Substitutions in a nanobody against an archaeal KH domain protein

The target is a KH domain-containing protein from Archaea, possibly a single domain of it: MAFFKDKTGVSPINCIGVNGSIIFVVESGSAKKAVGQNGEKVKAISSALKKDIKIVERGKTMEDTIEKFIYPIPFNSSKVVKGTLAILLKNPEDRKKLNGNGRKTLRQLRELVKMYHQNVRSVQLL

The starting binder is a nanobody (VHH) of 122 residues: QVQLQESGGGLVQAGGSLRLSCAKSGRGLSLNAMGWFRQAPGKEREFVAAIALLSGKTNYADSVKGRFTILRDKGMNTAYLQMNSLEPEDTAVYYCAAAQVVIGGRYDFAFWGQGTQVTVSS

Predicted starting complex, target first:
């Protein structure tokens, strides 16, 4: 946390590690400052941590955050029921894209939405 | 350190075709999109095309729809711009760009190549 702020001038809300990647969650409006001109700040963090770095702005709602994270894949609705995040995709063919790469995107999304619902343990695409 | 390198520019007659390539080198960043911009002498840089790396969804400027196609390789390390039916007004320096974040429903293209000249003669 302090390292990210030292390099970017932005205090992250959250830091999420998923298998060789780190997601830094920042407040809305802070992502451009954290990336830096020509990506200089985020490149420095990636080099120092030797990890793939992703920066995500926190949305006002869980759905806003999901929308930003999977942009531009559209979805109709989402909800959490008994620890499962269910996302109703607008186009069923997009399931393949989100399920790709060993479901890395969905694992990241599962961890990301814990900011709104701590008990989320799985993600289901409808 | 992520770097973008364009190739494939050159001189072509009107009505001809060119294919530009943009190779991403370096590691450590998860990019959301790659795209192409162009700048003609005396004009502002303008958007040409973009492709979302996760979904493959494409977006084009109206001036190039139907003539240009943006593609990516399966490894998501290279983006291509296939330019058909070229016109003298397409003459410009073409820049490859990449975005790591989405801001306000748009890609924030923060990473840029050095550009490659495309010249379309009458």
């Amino acid at each position: 946390m302090a390292f990210f702020k030292d390099k970017t001038g932005v205090s992250p809300i959250n830091c999420i590690g998923v298998n060789g990647s780190i997601i830094f969650v920042v407040e809305s409006g802070s992502a451009k400052k954290a990336v830096g001109q020509n990506g200089e700040k985020v490149k420095a963090i990636s080099s120092a941590l030797k990890k793939d770095i992703k920066i995500v702005e926190r949305g006002k709602t869980m759905e806003d955050t999901i929308e930003k994270f999977i942009y531009p894949i559209p979805f109709n609705s989402s909800k959490v029921v008994k620890g499962t995040l269910a996302i109703l995709l607008k186009n069923p063919e997009d399931r393949k894209k989100l399920n790709g790469n060993g479901r890395k995107t969905l694992r990241q999304l599962r961890e990301l939405v814990k900011m709104y619902h701590q008990n989320v343990r799985s993600v289901q695409l409808l | 350190q992520v770097q973008l390198q364009e190739s494939g520019g050159g001189l072509v007659q009107a009505g001809g075709s060119l294919r530009l390539s943009c190779a991403k080198s370096g590691r450590g960043l998860s990019l959301n999109a790659m795209g192409w911009f162009r700048q003609a002498p005396g004009k502002e840089r303008e958007f040409v095309a973009a492709i979302a790396l996760l979904s493959g969804k494409t977006n084009y400027a109206d001036s190039v729809k139907g003539r240009f196609t943006i593609l990516r390789d399966k490894g998501m390390n290279t983006a291509y711009l296939q330019m058909n039916s070229l016109e003298p007004e397409d003459t410009a320096v073409y820049y490859c760009a990449a975005a790591q974040v989405v801001i306000g429903g748009r890609y924030d293209f923060a990473f840029w190549g050095q550009g490659t000249q495309v010249t379309v003669s009458s």

Every structure and effect described here is computed rather than measured. Numbering is sequential along each chain and follows no antibody scheme.

The site spans helices, a strand and loops of the target. The binder's CDR1 lies along the target strand at Asp52 to Lys54, and CDR2 meets target Pro72, Ile73 and Lys97. CDR3 reaches target Tyr71 and the stretch from Ala31 to Lys43. Each mutant is made from the best design so far, the incumbent, and is compared with it. Substituted residues always belong to the binder.

With p.Tyr107Phe, the predicted grip on the target tightens. This CDR3 ring rests against target Tyr71 with or without its hydroxyl, and binder Leu54 gains a contact with target Ile70. The hydroxyl appears dispensable, although the contacts do not clearly explain why removing it helps. The mutant becomes the incumbent.

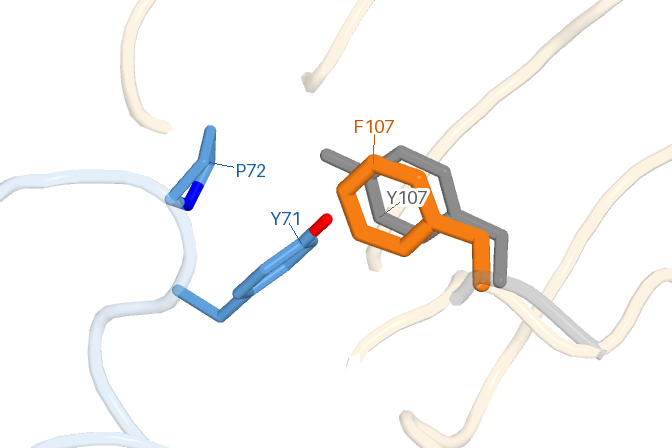
The p.Tyr107Phe substitution beside target Tyr71 and Pro72, with the old side chain gray, the new one orange and target residues blue. The close-ups each come from a single predicted structure, whose polar contacts are dashed; only those that persist from model to model count as bonds in the text.

The mutant p.Ser55Ala + p.Gly105Pro + p.Phe111Tyr is predicted to fall far short of the incumbent. It cannot be placed reliably on the target. Previously, binder Ser55 and Gly105 made backbone hydrogen bonds to target Lys97 and Tyr71, and binder Phe111 covered a patch including target Val35 and Val42. Proline restricts the backbone and tyrosine adds polarity, but no one substitution can be blamed.

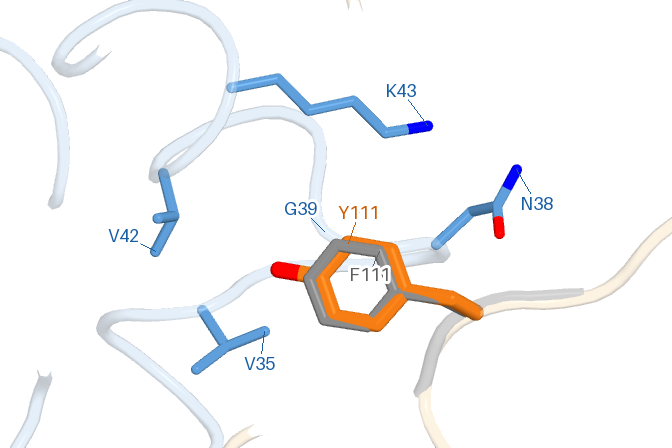
The p.Phe111Tyr substitution with target Val35, Asn38, Gly39, Val42 and Lys43.

Under p.Ala52Leu + p.Val101Ile + p.Phe107Leu, interaction is expected to be strongly disfavoured. No dependable arrangement emerges. The original side chains touch target Pro72, Ala31 with Ile55, and Tyr71, respectively. All three stay hydrophobic, so size or shape may be the difficulty.

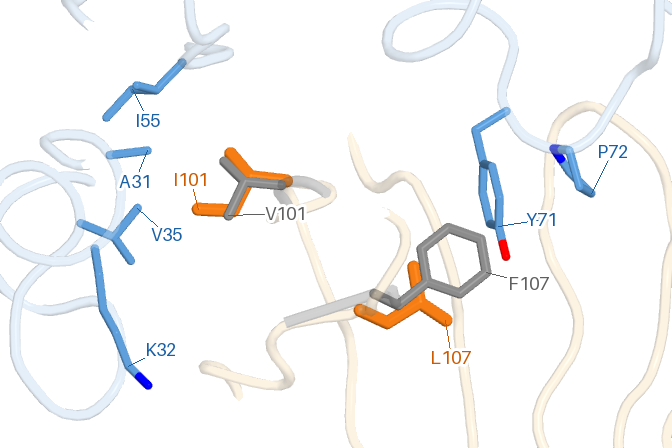
The p.Val101Ile and p.Phe107Leu substitutions with target Ala31, Val35, Ile55, Tyr71 and Pro72.

Relative to the incumbent, p.Gly28Ile + p.Asn32Asp + p.Ala52Leu gives a much poorer predicted binder. Its position on the target is uncertain. In CDR1, the backbone of Gly28 had bonded to target Ser46, Asp52 and Ile53, while Asn32 only grazed target Lys54. Both mutants with leucine at binder position 52 fare badly, which suggests crowding at target Pro72 without isolating it.

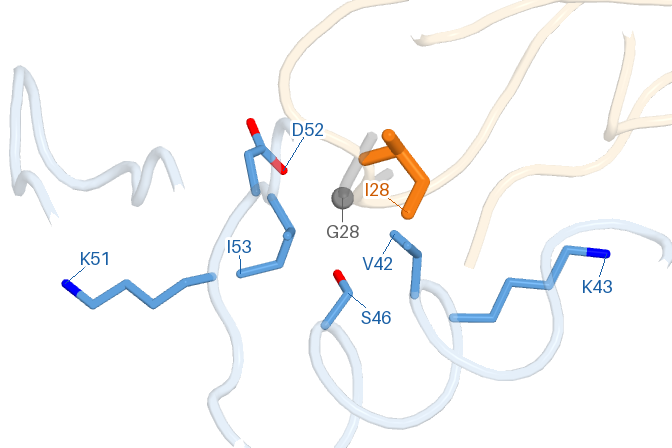
The p.Gly28Ile substitution with target Ser46, Lys51, Asp52 and Ile53.

The p.Phe111Ser change severely hurts predicted binding. The CDR3 phenylalanine spans target Val35, Asn38, Gly39, Val42 and Lys43, and with serine there the complex is no longer modelled convincingly. A small polar group probably cannot replace the broad nonpolar face of the ring.

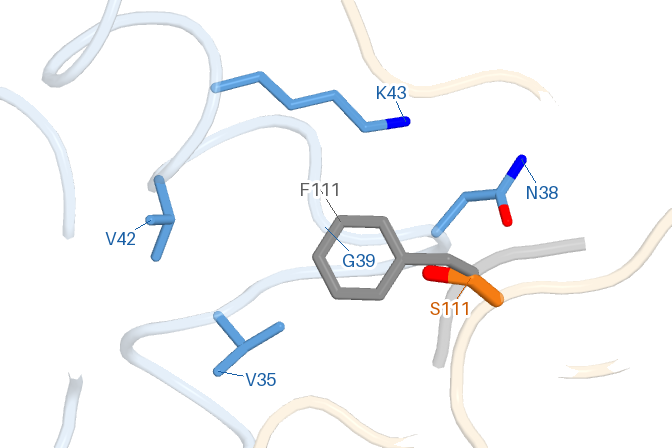
The p.Phe111Ser substitution with target Val35, Asn38, Gly39, Val42 and Lys43.

For p.Leu29His, the prediction flags a large loss of affinity. Histidine still touches target Val42 from CDR1, but binder Ser30 loses its backbone pairing with target Ile53, and binder Phe111 loses contact with that same valine. A rigid, polar ring seems to unsettle the neighbours that leucine accommodates.

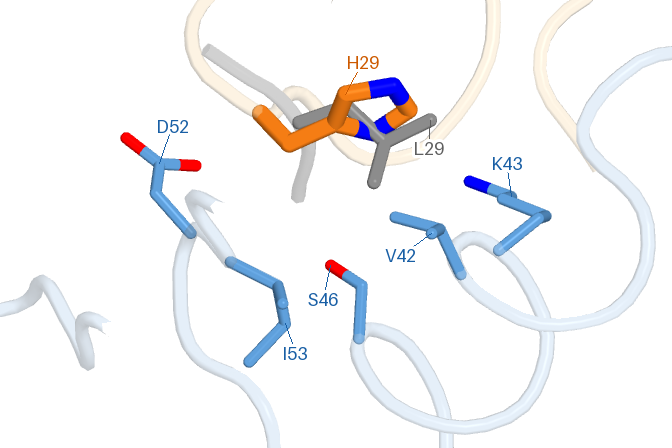
The p.Leu29His substitution with target Val42, Lys43, Ser46, Asp52 and Ile53.

The p.Gly28Tyr mutant grips the target more tightly in the prediction. It keeps the backbone bond to target Ile53 and trades those to Ser46 and Asp52 for packing against Ser46, Lys50 and Lys51. Lysines have long hydrocarbon stems on which a ring can lie, and this plausibly outweighs the contacts that binder Ala110 and Phe111 lose with target Asn38. The mutant becomes the incumbent, carrying Tyr28 and Phe107.

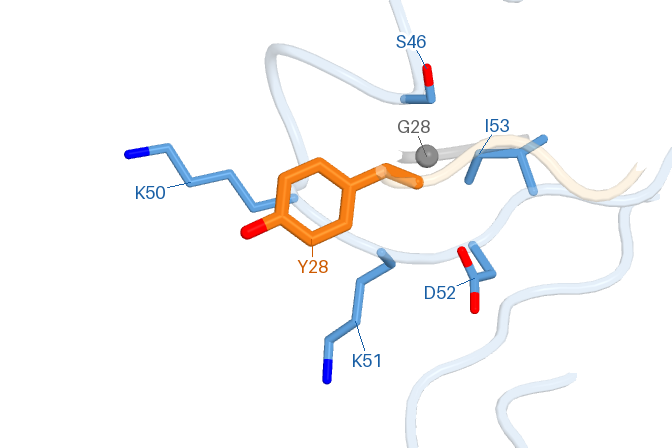
The p.Gly28Tyr substitution with target Ser46, Lys50, Lys51, Asp52 and Ile53.

The set p.Tyr28Glu + p.Ser30Tyr + p.Gln100Ile underperforms the incumbent in predicted binding. Glu28 gives up the packing on the target lysines and forms no salt bridge in return, although Tyr30 pairs with the backbone of target Ile53. In CDR3, Ile100 touches target Val35 and Val42 but lacks the glutamine's hydrogen bond to Ile53. Losing the ring at 28 may contribute, but the effects are entangled.

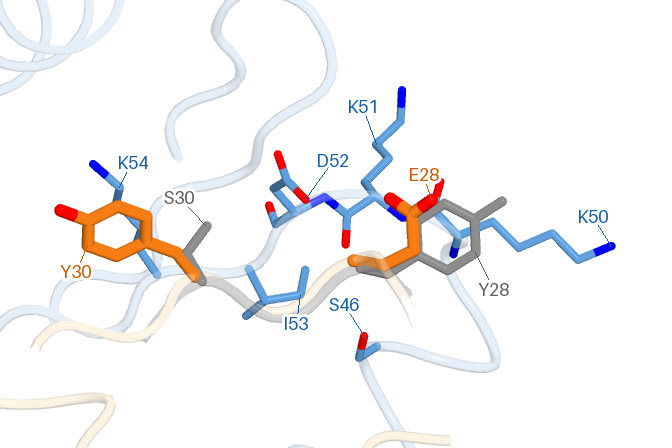
The p.Tyr28Glu and p.Ser30Tyr substitutions with target Ser46, Lys50, Lys51, Ile53 and Lys54.

Under p.Gly105Asp, the modelled interaction is essentially unaffected. This CDR3 position bonds to target Tyr71 through its backbone, which aspartate does as well as glycine. The new side chain finds no partner, and the incumbent stays.

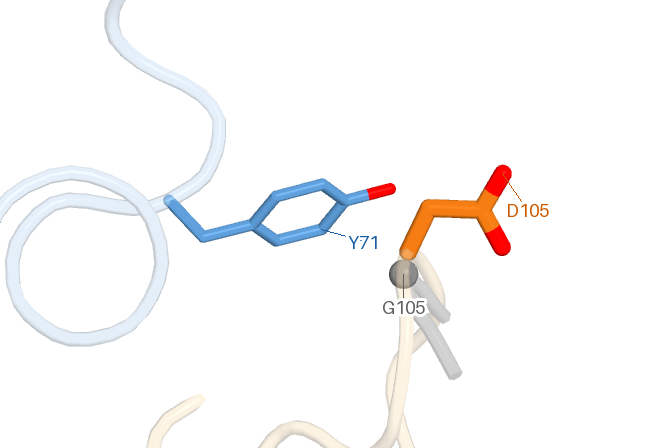
The p.Gly105Asp substitution with target Tyr71.

Compared with the incumbent, p.Gln100Gly + p.Asp108Glu + p.Ala110Met is expected to bind far more weakly. Gly100 makes no lasting contact, and Glu108 touches target Lys32 without the aspartate's salt bridge. Met110 reaches target Val35, but binder Phe111 loses both Val35 and Val42, and binder Val101 loses target Ile55. The combination appears to disrupt CDR3 packing broadly.

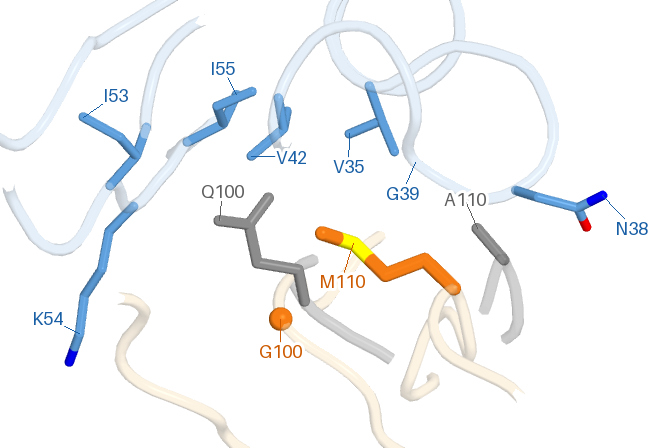
The p.Ala110Met and p.Gln100Gly substitutions with target Val35, Gly39, Val42 and Ile53.

The p.Tyr28Asn change hurts predicted binding. Asparagine only brushes target Ser46, Lys51 and Asp52, and its backbone no longer pairs with Ile53. New hydrogen bonds from binder Ser30 to target Asp52 do not compensate. This single substitution supports the inference that the ring's packing matters.

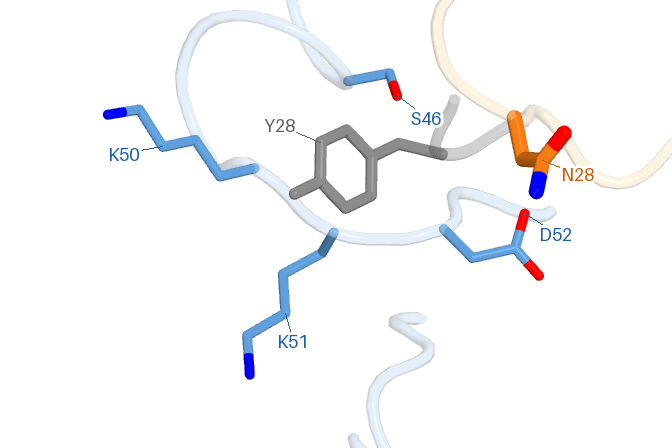
The p.Tyr28Asn substitution with target Ser46, Lys50, Lys51 and Asp52.

For p.Gln100Ile + p.Ile103Val + p.Asp108Tyr, the prediction points to a gain in affinity. Ile100 moves onto target Val35, while the shorter Val103 largely withdraws from target Ala31 and Lys32. Tyr108 replaces the salt bridge to Lys32 with packing on that lysine and Val35. Binder Leu29 and Ser30 also gain hydrogen bonds to target Asp52. Nonpolar cover may suit this helix, but Ile100 also appears in a weaker mutant, so credit belongs to the set. All three substitutions pass into the new incumbent.

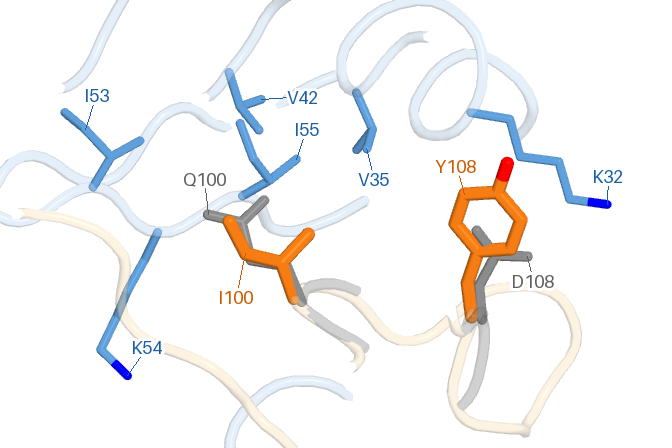
The p.Gln100Ile and p.Asp108Tyr substitutions with target Lys32, Val35, Val42 and Ile53.

The modelled grip of p.Leu29Ile neither tightens nor loosens appreciably. Isoleucine retains the packing on target Val42, Lys43 and Ser46 and the backbone bond to Asp52, though it misses Ile53. Either aliphatic shape seems to fit, and leucine is kept.

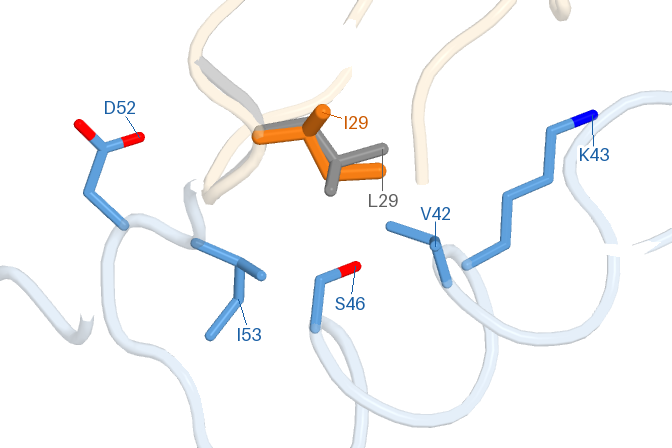
The p.Leu29Ile substitution with target Val42, Lys43, Ser46, Asp52 and Ile53.

The mutant p.Leu29Phe + p.Phe107Gln + p.Tyr108Trp stands far below the incumbent in predicted binding. Each new side chain keeps most or all of its predecessor's partners. However, binder Ser30 loses a hydrogen bond to target Asp52 and its backbone pairing with Ile53. That pairing also breaks with histidine at 29, so a ring there is suspect, although the two CDR3 substitutions may share the blame.

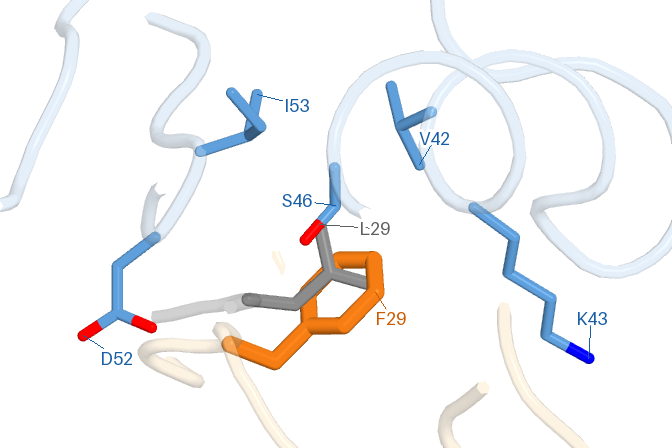
The p.Leu29Phe substitution with target Val42, Lys43, Ser46, Asp52 and Ile53.

Under p.Leu54Gln, the computed interaction is disfavoured. The CDR2 leucine nestles against target Ile70, Ile73 and Thr105. Glutamine keeps Thr105 and bonds to the backbone of target Lys97, but leaves both isoleucines. One hydrogen bond apparently does not repay the lost hydrophobic contact.

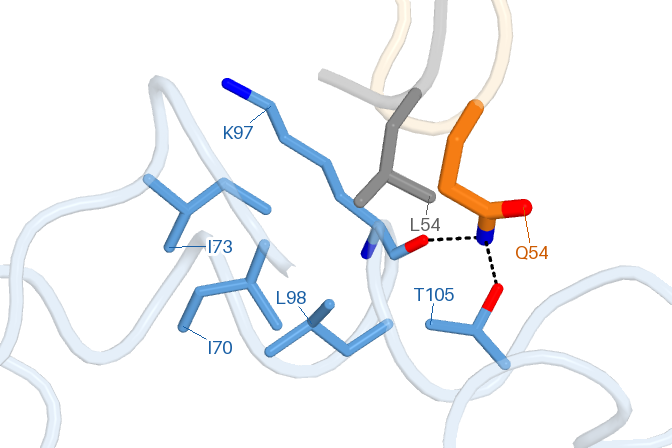
The p.Leu54Gln substitution with target Ile70, Ile73, Lys97, Leu98 and Thr105.

Relative to the incumbent, p.Ser30Gly + p.Leu54Phe + p.Arg106Ala makes a far poorer predicted binder. No trustworthy complex results. Glycine lacks the hydroxyl with which Ser30 bonds to target Asp52, and phenylalanine may be too bulky beside target Ile70 and Ile73. Binder Arg106 had only slight contact with target Tyr71. The cause remains unresolved.

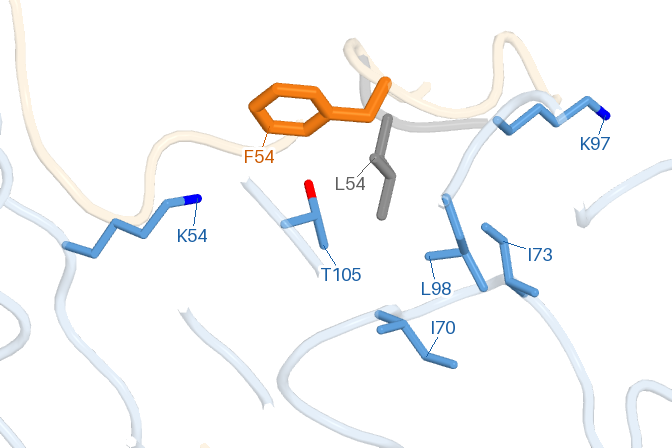
The p.Leu54Phe substitution, laid onto the earlier design's pose, with target Ile70, Ile73, Lys97, Leu98 and Thr105.

The p.Gly105Ser change is about neutral for predicted binding. As with aspartate, the backbone bond to target Tyr71 survives. Binder Leu29 and Ser30 each shed a hydrogen bond to target Asp52 at no evident cost. Glycine is retained.

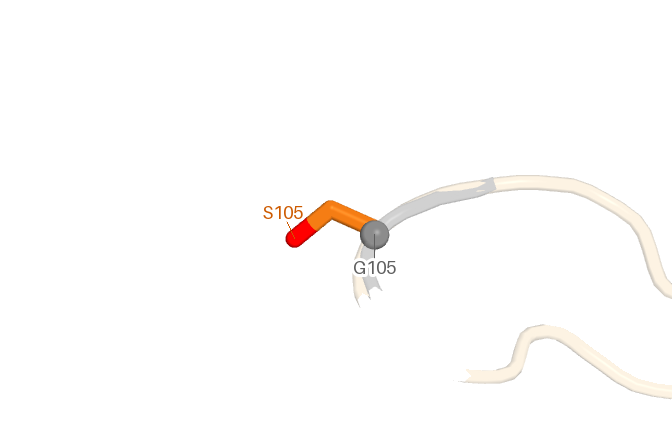
The p.Gly105Ser substitution, with no target residue close enough to be drawn.

For p.Lys57Tyr + p.Phe107His + p.Ala110Val, the prediction indicates little change in affinity. In CDR2, Tyr57 keeps target Pro72, adds Pro74, and hydrogen bonds to Asn91 and Asp94. His107 stays on target Tyr71, and Val110 settles against target Val35 and Gly39. Binder Leu54 meanwhile loses target Ile70 and Thr105, so gains and losses may cancel. The incumbent stands.

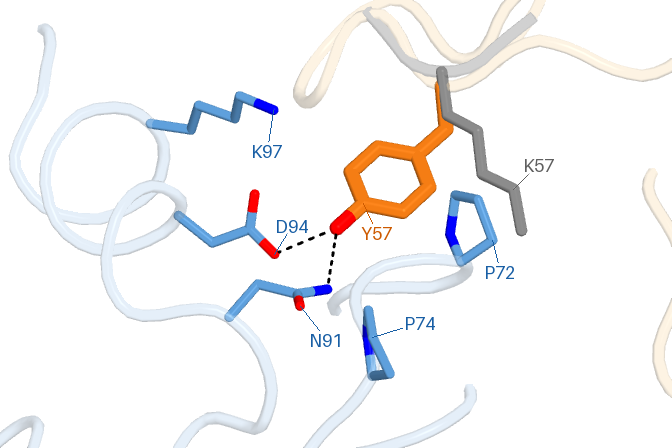
The p.Lys57Tyr substitution with target Pro72, Pro74, Asn91, Asp94 and Lys97.

The best design overall is p.Gly28Tyr + p.Gln100Ile + p.Ile103Val + p.Tyr107Phe + p.Asp108Tyr. It is predicted to bind far better than the starting nanobody, with a confidently modelled interface.

Its sequence is: QVQLQESGGGLVQAGGSLRLSCAKSGRYLSLNAMGWFRQAPGKEREFVAAIALLSGKTNYADSVKGRFTILRDKGMNTAYLQMNSLEPEDTAVYYCAAAIVVVGGRFYFAFWGQGTQVTVSS

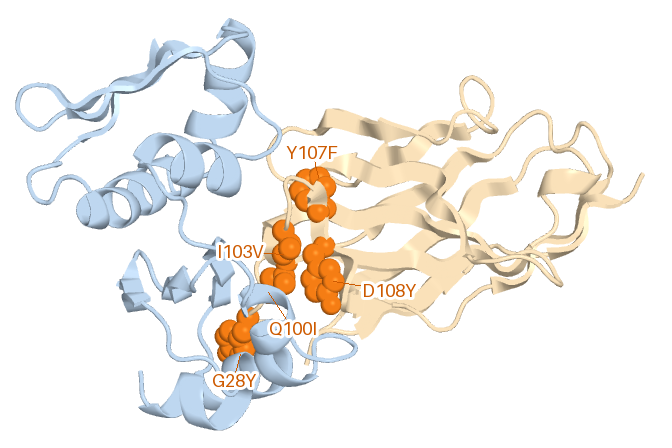
The whole final complex, with the target pale blue, the binder pale orange and side chains that differ from the start as orange spheres.

The predictions favour a binder that pairs with the target strand at Asp52 and Ile53 and covers the nearby surfaces with well-fitted, largely nonpolar side chains. In CDR1, that means tyrosine at 28 against target Lys50 and Lys51, leucine or isoleucine at 29 against Val42, and serine retained at 30. In CDR2, leucine at 54 suits target Ile70 and Ile73. In CDR3, phenylalanine is favoured at 107 beside target Tyr71 and at 111 over Gly39, Val42 and Lys43. Binder Ile100, Val103 and Tyr108 are supported only as a group. Position 105 contributes through its backbone and accepts glycine, serine or aspartate.

The predictions argue most directly against asparagine at binder position 28, histidine at 29, glutamine at 54 and serine at 111, each a polar replacement for a side chain that packs on the target. Leucine at 52, phenylalanine at 29 or 54, glycine at 100 and proline at 105 also warrant caution, though they are tested only in combination.